A minibinder against the strand and loop surface of a thioesterase domain

An arginine stands on a strand of the target, a thioesterase domain-containing protein, offering both a positive charge and a long aliphatic stem. Nearby lie a patch of small and hydrophobic residues and a pair of acidic loops. A minibinder of 74 residues was varied against this site. All structures and changes in binding described here were predicted by computation, not measured.

Target sequence: MIKTALDNFPRPPCAELLGWRLLDARPGEGWIKLAFDGKPEFCNPAGFIQGGMLSAMLDDTMGPAVLVMSEGRLYTTTISMTVNFLAPAKPGPIIGEAKVTQLGKTIAFVEAKLMAEDGTVLATASASERLLEAARVVGK

Starting binder sequence: SKSSYAFFKSEEEAKAFVDYVKNKHPDGKKFNVEIIDKSGPEPIVQLELKDGYEMSDKELRKLVRRIKKEFLSL

Predicted starting complex, target first:
């Protein structure tokens, strides 16, 4: 079981909905890997997970990468996110991976991808994140 | 160290897979294998490549998929 600064924060309701689970992290590199539950309830009529739900998984991968890199000091709110949808996503497990590409004083830049269990890349994203002190915005 | 992940329908299936990797599969000696999450609907098994063995990320995923496929065919 991998321990990170995330262990000191309450699990947000959106993470519960998405089935968010930590697989691995390298705080010094600003890198994180997660699993999500690609639920049938997320699907369009064709049986593929809607892009909006994949975008939420990407966002929930990129924010925690900054929190882990800052050792729990910084929380993020997304300024902008660009997503490319590369392959249809079937229900089932989805793996998210993110890396902080630049950690500035007030803004961080992060990149992420989602993969199927077999390694197929389903979507990619880049984002700019506004940095806030975690103690000011995340209550205990 | 390099790891790949496999997802199963139940904790019982995941435990059987861990046993299969440890005790029955010829490539099992290459891995530290462990159930790392039981909280979701699909338990997660991590296969961590042991020191002294080398392969690319793609080769690792392919090997793990083959091991899982063989297990499920039993």
């Amino acid at each position: 079981m991998i321990k990170t600064a995330l262990d000191n924060f309450p699990r947000p309701p959106c993470a519960e909905l998405l089935g968010w689970r930590l697989l691995d992290a390298r705080p010094g590199e600003g890198w994180i890997k997660l699993a999500f539950d690609g639920k049938p309830e997320f699907c369009n009529p064709a049986g593929f997970i809607q892009g909006g739900m994949l975008s939420a998984m990407l966002d929930d991968t990129m924010g925690p990468a900054v929190l882990v890199m800052s050792e729990g000091r910084l929380y993020t709110t997304t300024i902008s996110m660009t997503v490319n949808f590369l392959a249809p996503a079937k229900p089932g497990p989805i793996i998210g991976e993110a890396k902080v590409t630049q950690l500035g004083k007030t803004i961080a830049f992060v990149e992420a991808k989602l993969m199927a269990e077999d390694g197929t890349v389903l979507a990619t994203a880049s984002a700019s994140e506004r940095l806030l002190e975690a103690a000011r915005v995340v209550g205990k | 160290s390099k790891s790949s992940y496999a997802f199963f329908k139940s904790e019982e299936e995941a435990k059987a897979f861990v046993d299969y990797v440890k005790n029955k599969h010829p490539d099992g000696k290459k891995f530290n294998v462990e159930i790392i999450d039981k909280s979701g609907p699909e338990p997660i098994v991590q296969l961590e490549l042991k020191d002294g063995y080398e392969m690319s990320d793609k080769e690792l995923r392919k090997l793990v998929r083959r091991i899982k496929k063989e297990f499920l065919s039993l």

In the starting model, the binder's Asp37 formed a salt bridge with the target's Arg21, while its Tyr5 and Ile44 rested on the target's Leu23. The binder's Phe7 covered Ala35, Pro93, Ile95 and Glu117 of the target, its loop residues Pro41 and Glu42 lay by the target's own Asp37, and its second helix met the target loop from Glu117 to Gly119. Every mutation below was made in the binder, and each mutant was compared with the parent sequence, the best design up to that point.

With F7M, the prediction was that the binder may well bind the target far less avidly. Phe7, on the first strand, had spread its ring over the target's Ala35, Pro93 and Ile95 and made a backbone hydrogen bond to Glu117. The mutant could not be placed reliably on the target, so its contacts were unknown. Methionine is hydrophobic too, but a flexible chain was probably a poor substitute for a broad, rigid ring.

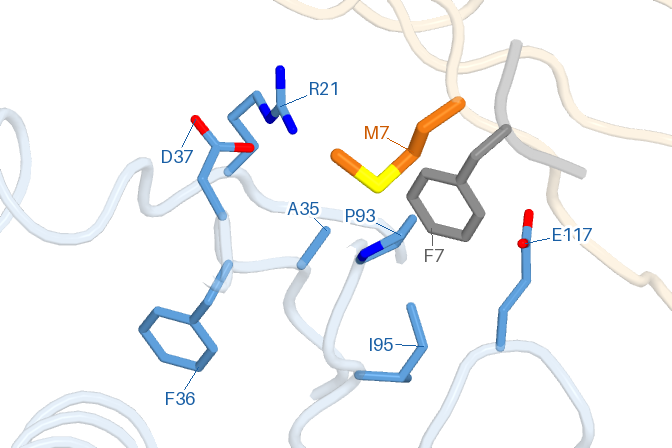
F7M, with the old side chain in gray, the new one in orange and target residues, including Ala35, Pro93, Ile95 and Glu117, in blue. Only one of the repeated predictions is pictured each time, with dashes for its possible hydrogen bonds; the text follows the consensus of the predictions, so the two can differ.

With E42F, the modelled binder held the target more firmly. Glu42 had touched the target's Pro93 and made a backbone hydrogen bond to Arg21, but its negative charge sat close to that of the target's Asp37. Phe42 lay against the target's Asp37, Gly92 and Pro93, without the hydrogen bond. The gain plausibly came from removing the repulsion and laying a flat ring over glycine and proline. This mutant became the parent sequence.

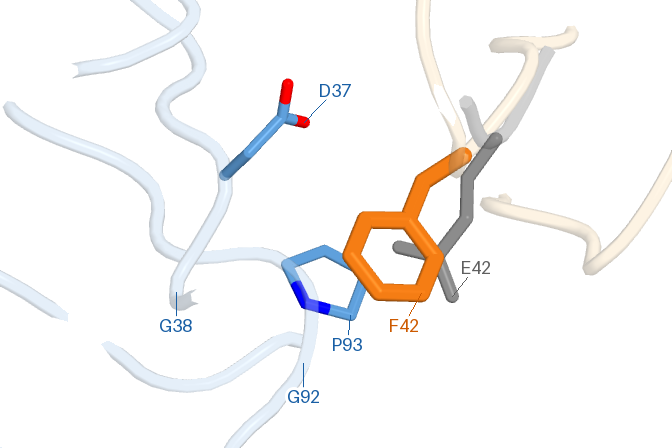
E42F beside the target's Asp37, Gly38, Gly92 and Pro93.

The predicted complex with the binder bearing I36L and K68M was likely much looser than with the parent sequence. On the second strand, Leu36 settled against the target's Leu23, which Ile36 had only grazed. On the helix, Met68 kept no lasting contact where Lys68 had formed a salt bridge with the target's Glu117. The binder's Phe7 also lost its hydrogen bond to Glu117, although its Ser39 and Phe42 gained backbone hydrogen bonds to Arg21. Weakened contact with Glu117 was a reasonable explanation, but neither mutation was tested alone.

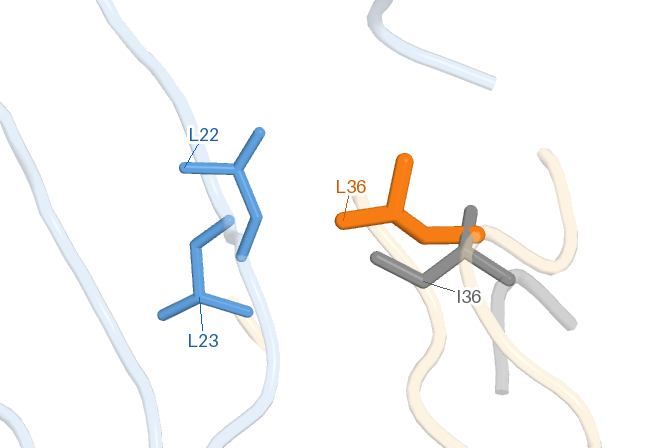
I36L near the target's Leu22 and Leu23.

F7Y appeared in the model to impair binding severely. Tyr7 kept the contacts with the target's Pro93, Ile95 and Glu117, including the backbone hydrogen bond, but no longer lay against Ala35. Tyrosine differs only by a hydroxyl, which needs room and a polar partner, and this patch may have offered neither. An aromatic ring was evidently not sufficient here.

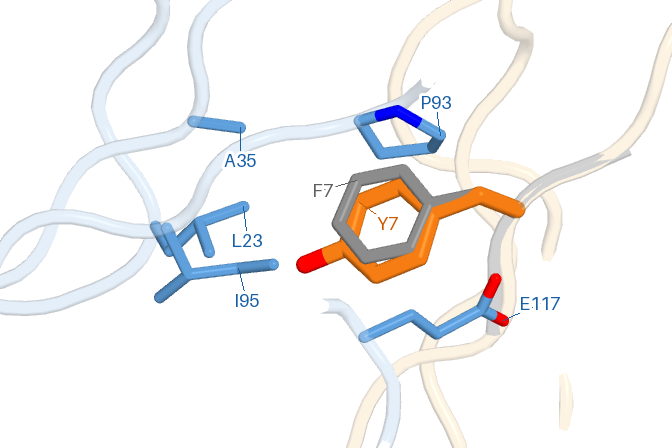
F7Y among the target's Leu23, Ala35, Pro93, Ile95 and Glu117.

With A6S and F7V together, predicted binding went down sharply. The binder's Ala6 had only brushed the target's Glu117, whereas Phe7 had covered the hydrophobic patch. No dependable bound arrangement emerged. Valine was probably too short to replace the ring, in keeping with the other changes at position 7, though the serine may have contributed.

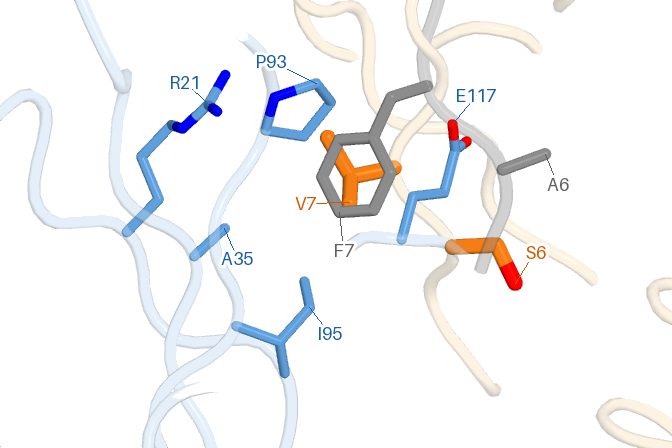
F7V and A6S, with the target's Arg21, Ala35, Pro93, Ile95 and Glu117.

The mutant carrying A6M and I44Y was computed to bind the target far worse. Ile44, on the binder's third strand, had fitted against the target's Arg21 and Leu23, while Ala6 sat at the margin of the interface. The model left the position of this mutant uncertain. Both new side chains were larger and might have caused crowding, but their effects could not be separated.

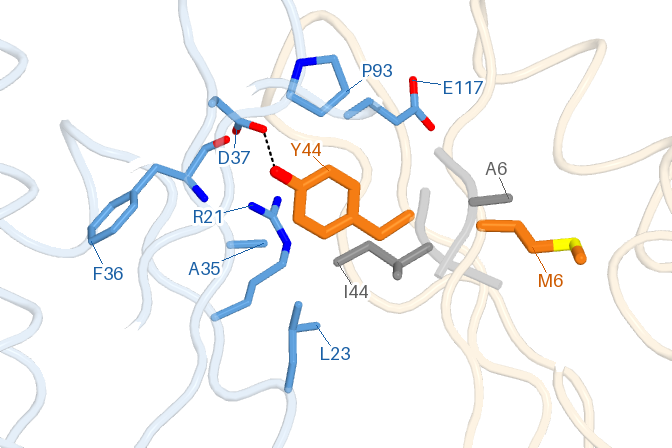
I44Y and A6M, with target residues including Arg21, Leu23, Pro93 and Glu117.

With F7M and P41V, the model suggested that the binder may well bind much less avidly. The pair removed the ring from the hydrophobic patch and the loop proline that had leaned on the target's Asp37, and no trustworthy complex was obtained. Since F7M alone had already had such an effect, little could be learned about valine at position 41.

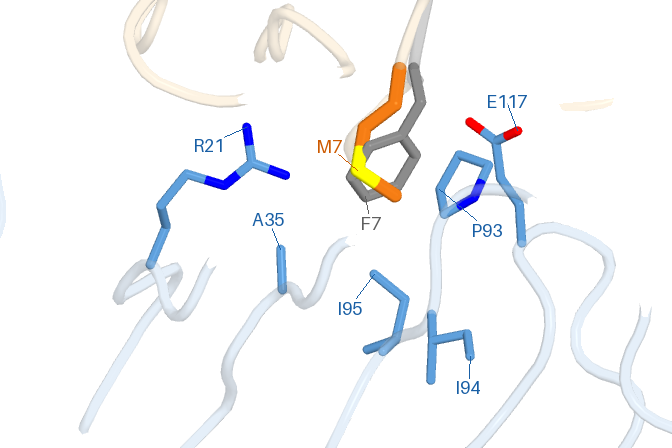
F7M beside the target's Ala35, Pro93, Ile94, Ile95 and Glu117.

With F7M alone, now in the parent sequence containing Phe42, the binder was predicted to hold the target far less firmly. Again it found no well-defined place on the target. The ring gained in the loop apparently could not make up for the one lost from Ala35, Pro93 and Ile95.

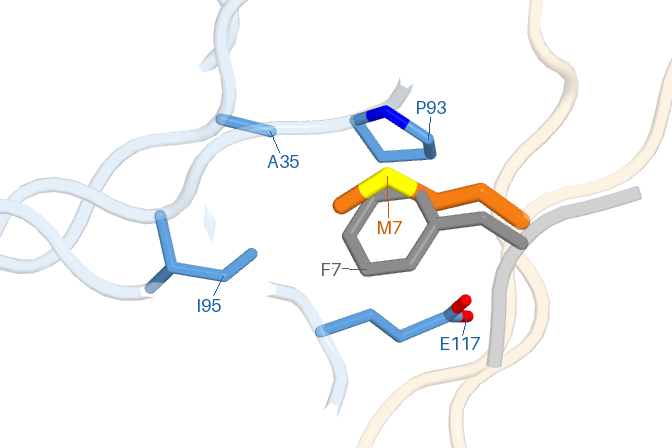
F7M with the target's Ala35, Pro93, Ile95 and Glu117.

The computed complex with the binder bearing R65Q was likely tighter than with the parent sequence. Arg65, on the second helix, had rested on the target's Asp118 and hydrogen-bonded to its backbone. Gln65 instead lay against Glu117 and hydrogen-bonded to it, while the binder's Arg61 took over the bond to the Asp118 backbone. Elsewhere, Phe42 lost touch with the target's Asp37. Giving up a positive charge beside an acidic loop might seem costly, but Arg65 had formed no salt bridge, and the shorter amide seemed to let the helix engage the loop more fully. R65Q was carried forward.

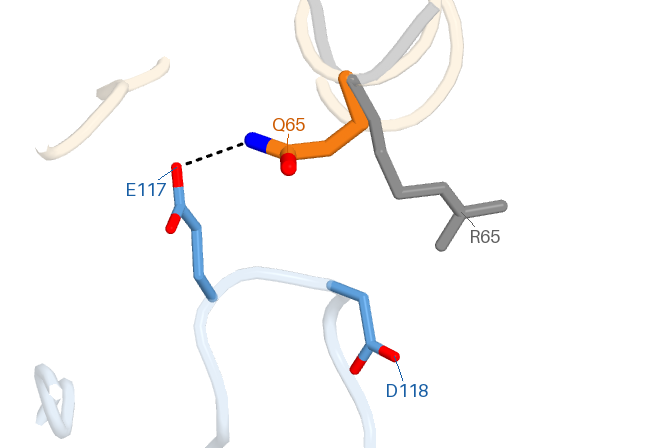
R65Q beside the target's Glu117 and Asp118.

Y5M with A6N appeared, by prediction, to impair binding greatly. In the parent sequence, Tyr5 both lay against the target's Leu23 and hydrogen-bonded to its backbone, while Ala6 scarcely reached Glu117. The mutant's placement was too uncertain to assign contacts. Methionine cannot supply the tyrosine hydroxyl, which may have mattered, but the asparagine could equally have disturbed the binder's first strand.

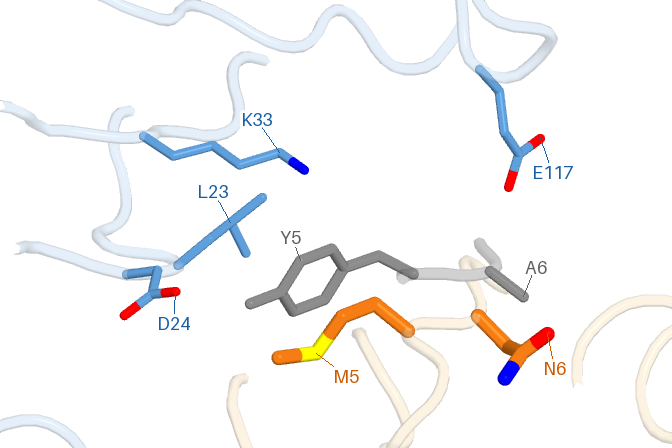
Y5M and A6N, with the target's Leu23, Asp24, Lys33 and Glu117.

With P41E and R61L, predicted binding stayed about where it was. Glu41 kept the proline's contact with the target's Asp37 and added a backbone hydrogen bond to it. Leu61 rested on the target's Asp118, giving up the arginine's hydrogen bond to that backbone and its contact with Gly119. A gain may have offset a loss, or neither may have mattered much. The parent sequence was retained.

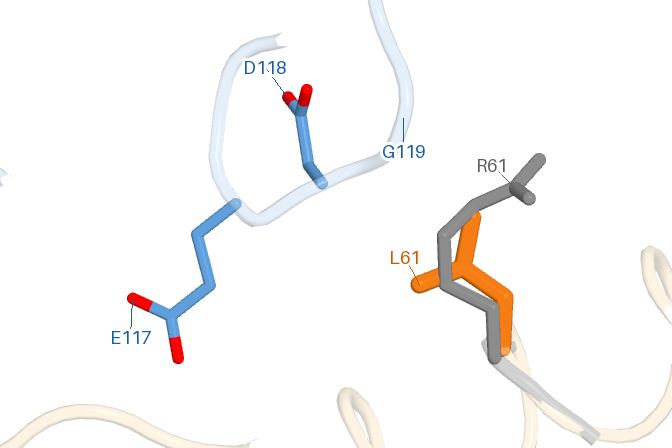
R61L beside the target's Glu117, Asp118 and Gly119.

The mutant with P41L and P43K was predicted to bind the target better. Leu41 lay against the target's Asp37 and made a backbone hydrogen bond to it, and the binder's Phe42 gained the same kinds of contact with that residue. Position 43 had no persistent target contact as either proline or lysine. Proline lacks an amide hydrogen and restricts the backbone, so replacing both may have let the loop settle against the target. Neither mutation could be credited alone, and both entered the parent sequence.

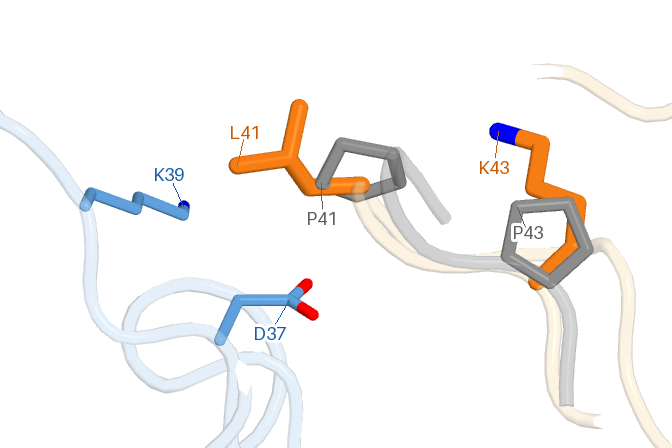
P41L and P43K near the target's Asp37 and Lys39.

With F42I, the binder may well bind far less avidly, according to the model. Phe42 had by now made backbone hydrogen bonds to the target's Arg21 and Asp37 while covering Asp37, Gly92 and Pro93. Ile42 lost the contact with Gly92 and the hydrogen bond to Asp37, and the binder's Leu41 came away from that aspartate too. A shorter, β-branched side chain probably could neither span this surface nor support the loop's shape.

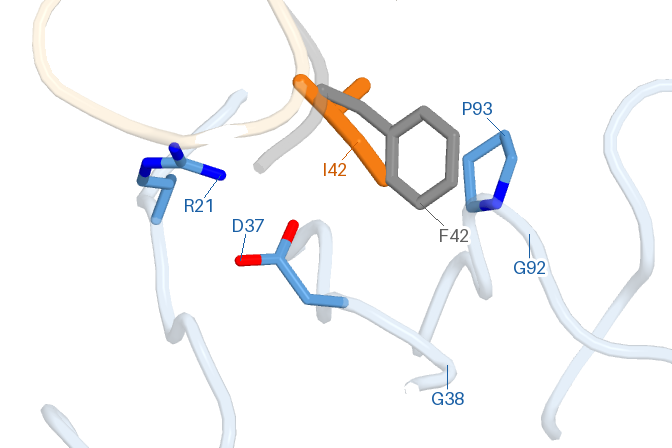
F42I among the target's Arg21, Asp37, Gly38, Gly92 and Pro93.

With D37N, the modelled binder held the target less firmly. The binder's Asn37 still touched the target's Arg21 but could not form the salt bridge, and Phe42 lost its hydrogen bond to the target's Asp37. Because asparagine nearly matches aspartate in shape, the result pointed to the value of the negative charge.

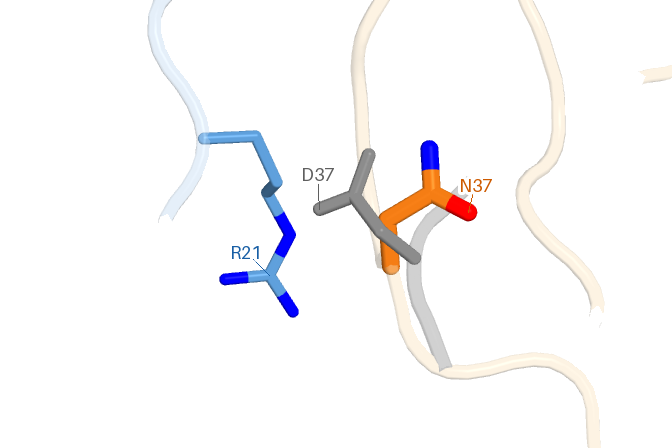
D37N beside the target's Arg21.

The predicted complex with the binder bearing F42V and R61E was likely much looser than with the parent sequence. Val42 kept the backbone hydrogen bonds, but its close packing shrank to the target's Pro93. Glu61 brought a negative charge to the acidic loop and only skimmed Glu117, Asp118 and Gly119. The binder's Gln65 also left Glu117, and its Phe7 left Ala35. Lost coverage and charge repulsion were both plausible causes, in unknown shares.

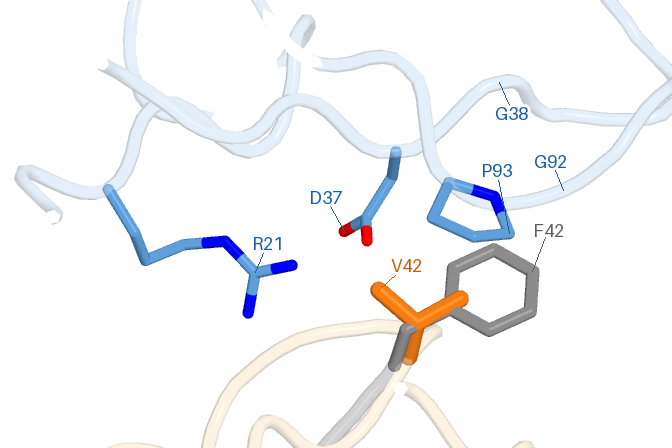
F42V among the target's Arg21, Asp37, Gly38, Gly92 and Pro93.

F42W appeared to have little effect on computed binding. Trp42 covered the target's Asp37, Gly92 and Pro93 as phenylalanine had and extended to Gly38, but it kept only the backbone hydrogen bond to Arg21. The surface thus seemed to accept a larger ring without rewarding it, and Phe42 stayed.

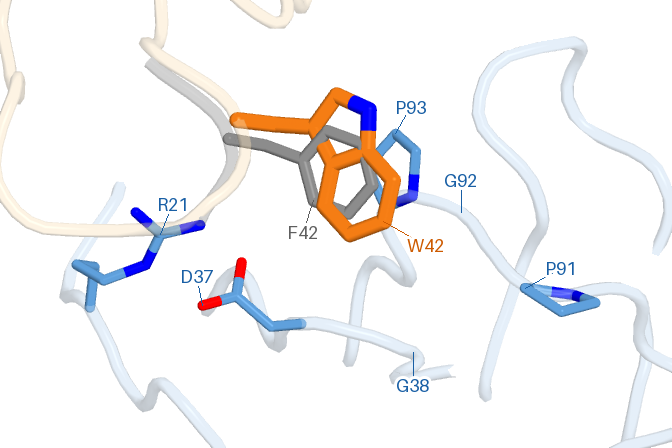
F42W with the target's Arg21, Asp37, Gly38, Pro91, Gly92 and Pro93.

The best design carried P41L, E42F, P43K and R65Q. It was predicted to bind far better than the starting binder, with a confidently modelled interface.

Final binder sequence: SKSSYAFFKSEEEAKAFVDYVKNKHPDGKKFNVEIIDKSGLFKIVQLELKDGYEMSDKELRKLVQRIKKEFLSL

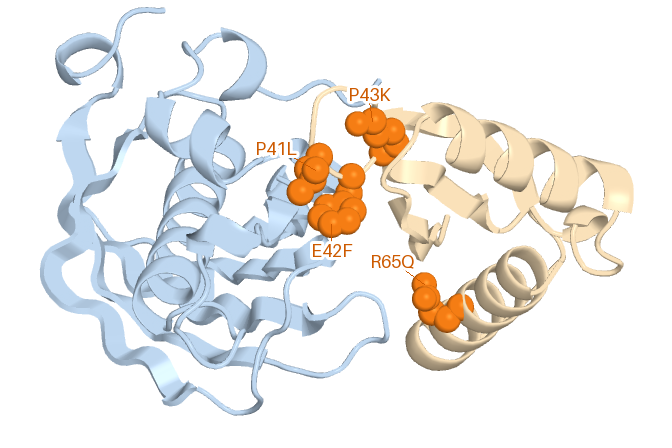
The whole final complex, with the target in pale blue, the binder in pale orange and the side chains that differ from the start as orange spheres.

Taken together, the predictions favored two aromatic side chains flanking the target's Pro93. Binder position 7 called for phenylalanine over Ala35 and Ile95, with methionine and even tyrosine to be avoided. Position 42 suited phenylalanine or tryptophan reaching Gly92, rather than an acid or a short branched residue, and its loop fared best with Leu41 and Lys43 replacing the prolines together.

The predictions also favored a negative charge at binder position 37, opposite the target's Arg21. At the target's Glu117 to Gly119 loop, they preferred glutamine at position 65 and supported keeping Lys68, with Arg61 hydrogen-bonding to the backbone and an acid at that position best avoided. Tyr5 and Ile44 were worth retaining against the target's Leu23, although the evidence for them, as for positions 61 and 68, came only from paired mutations.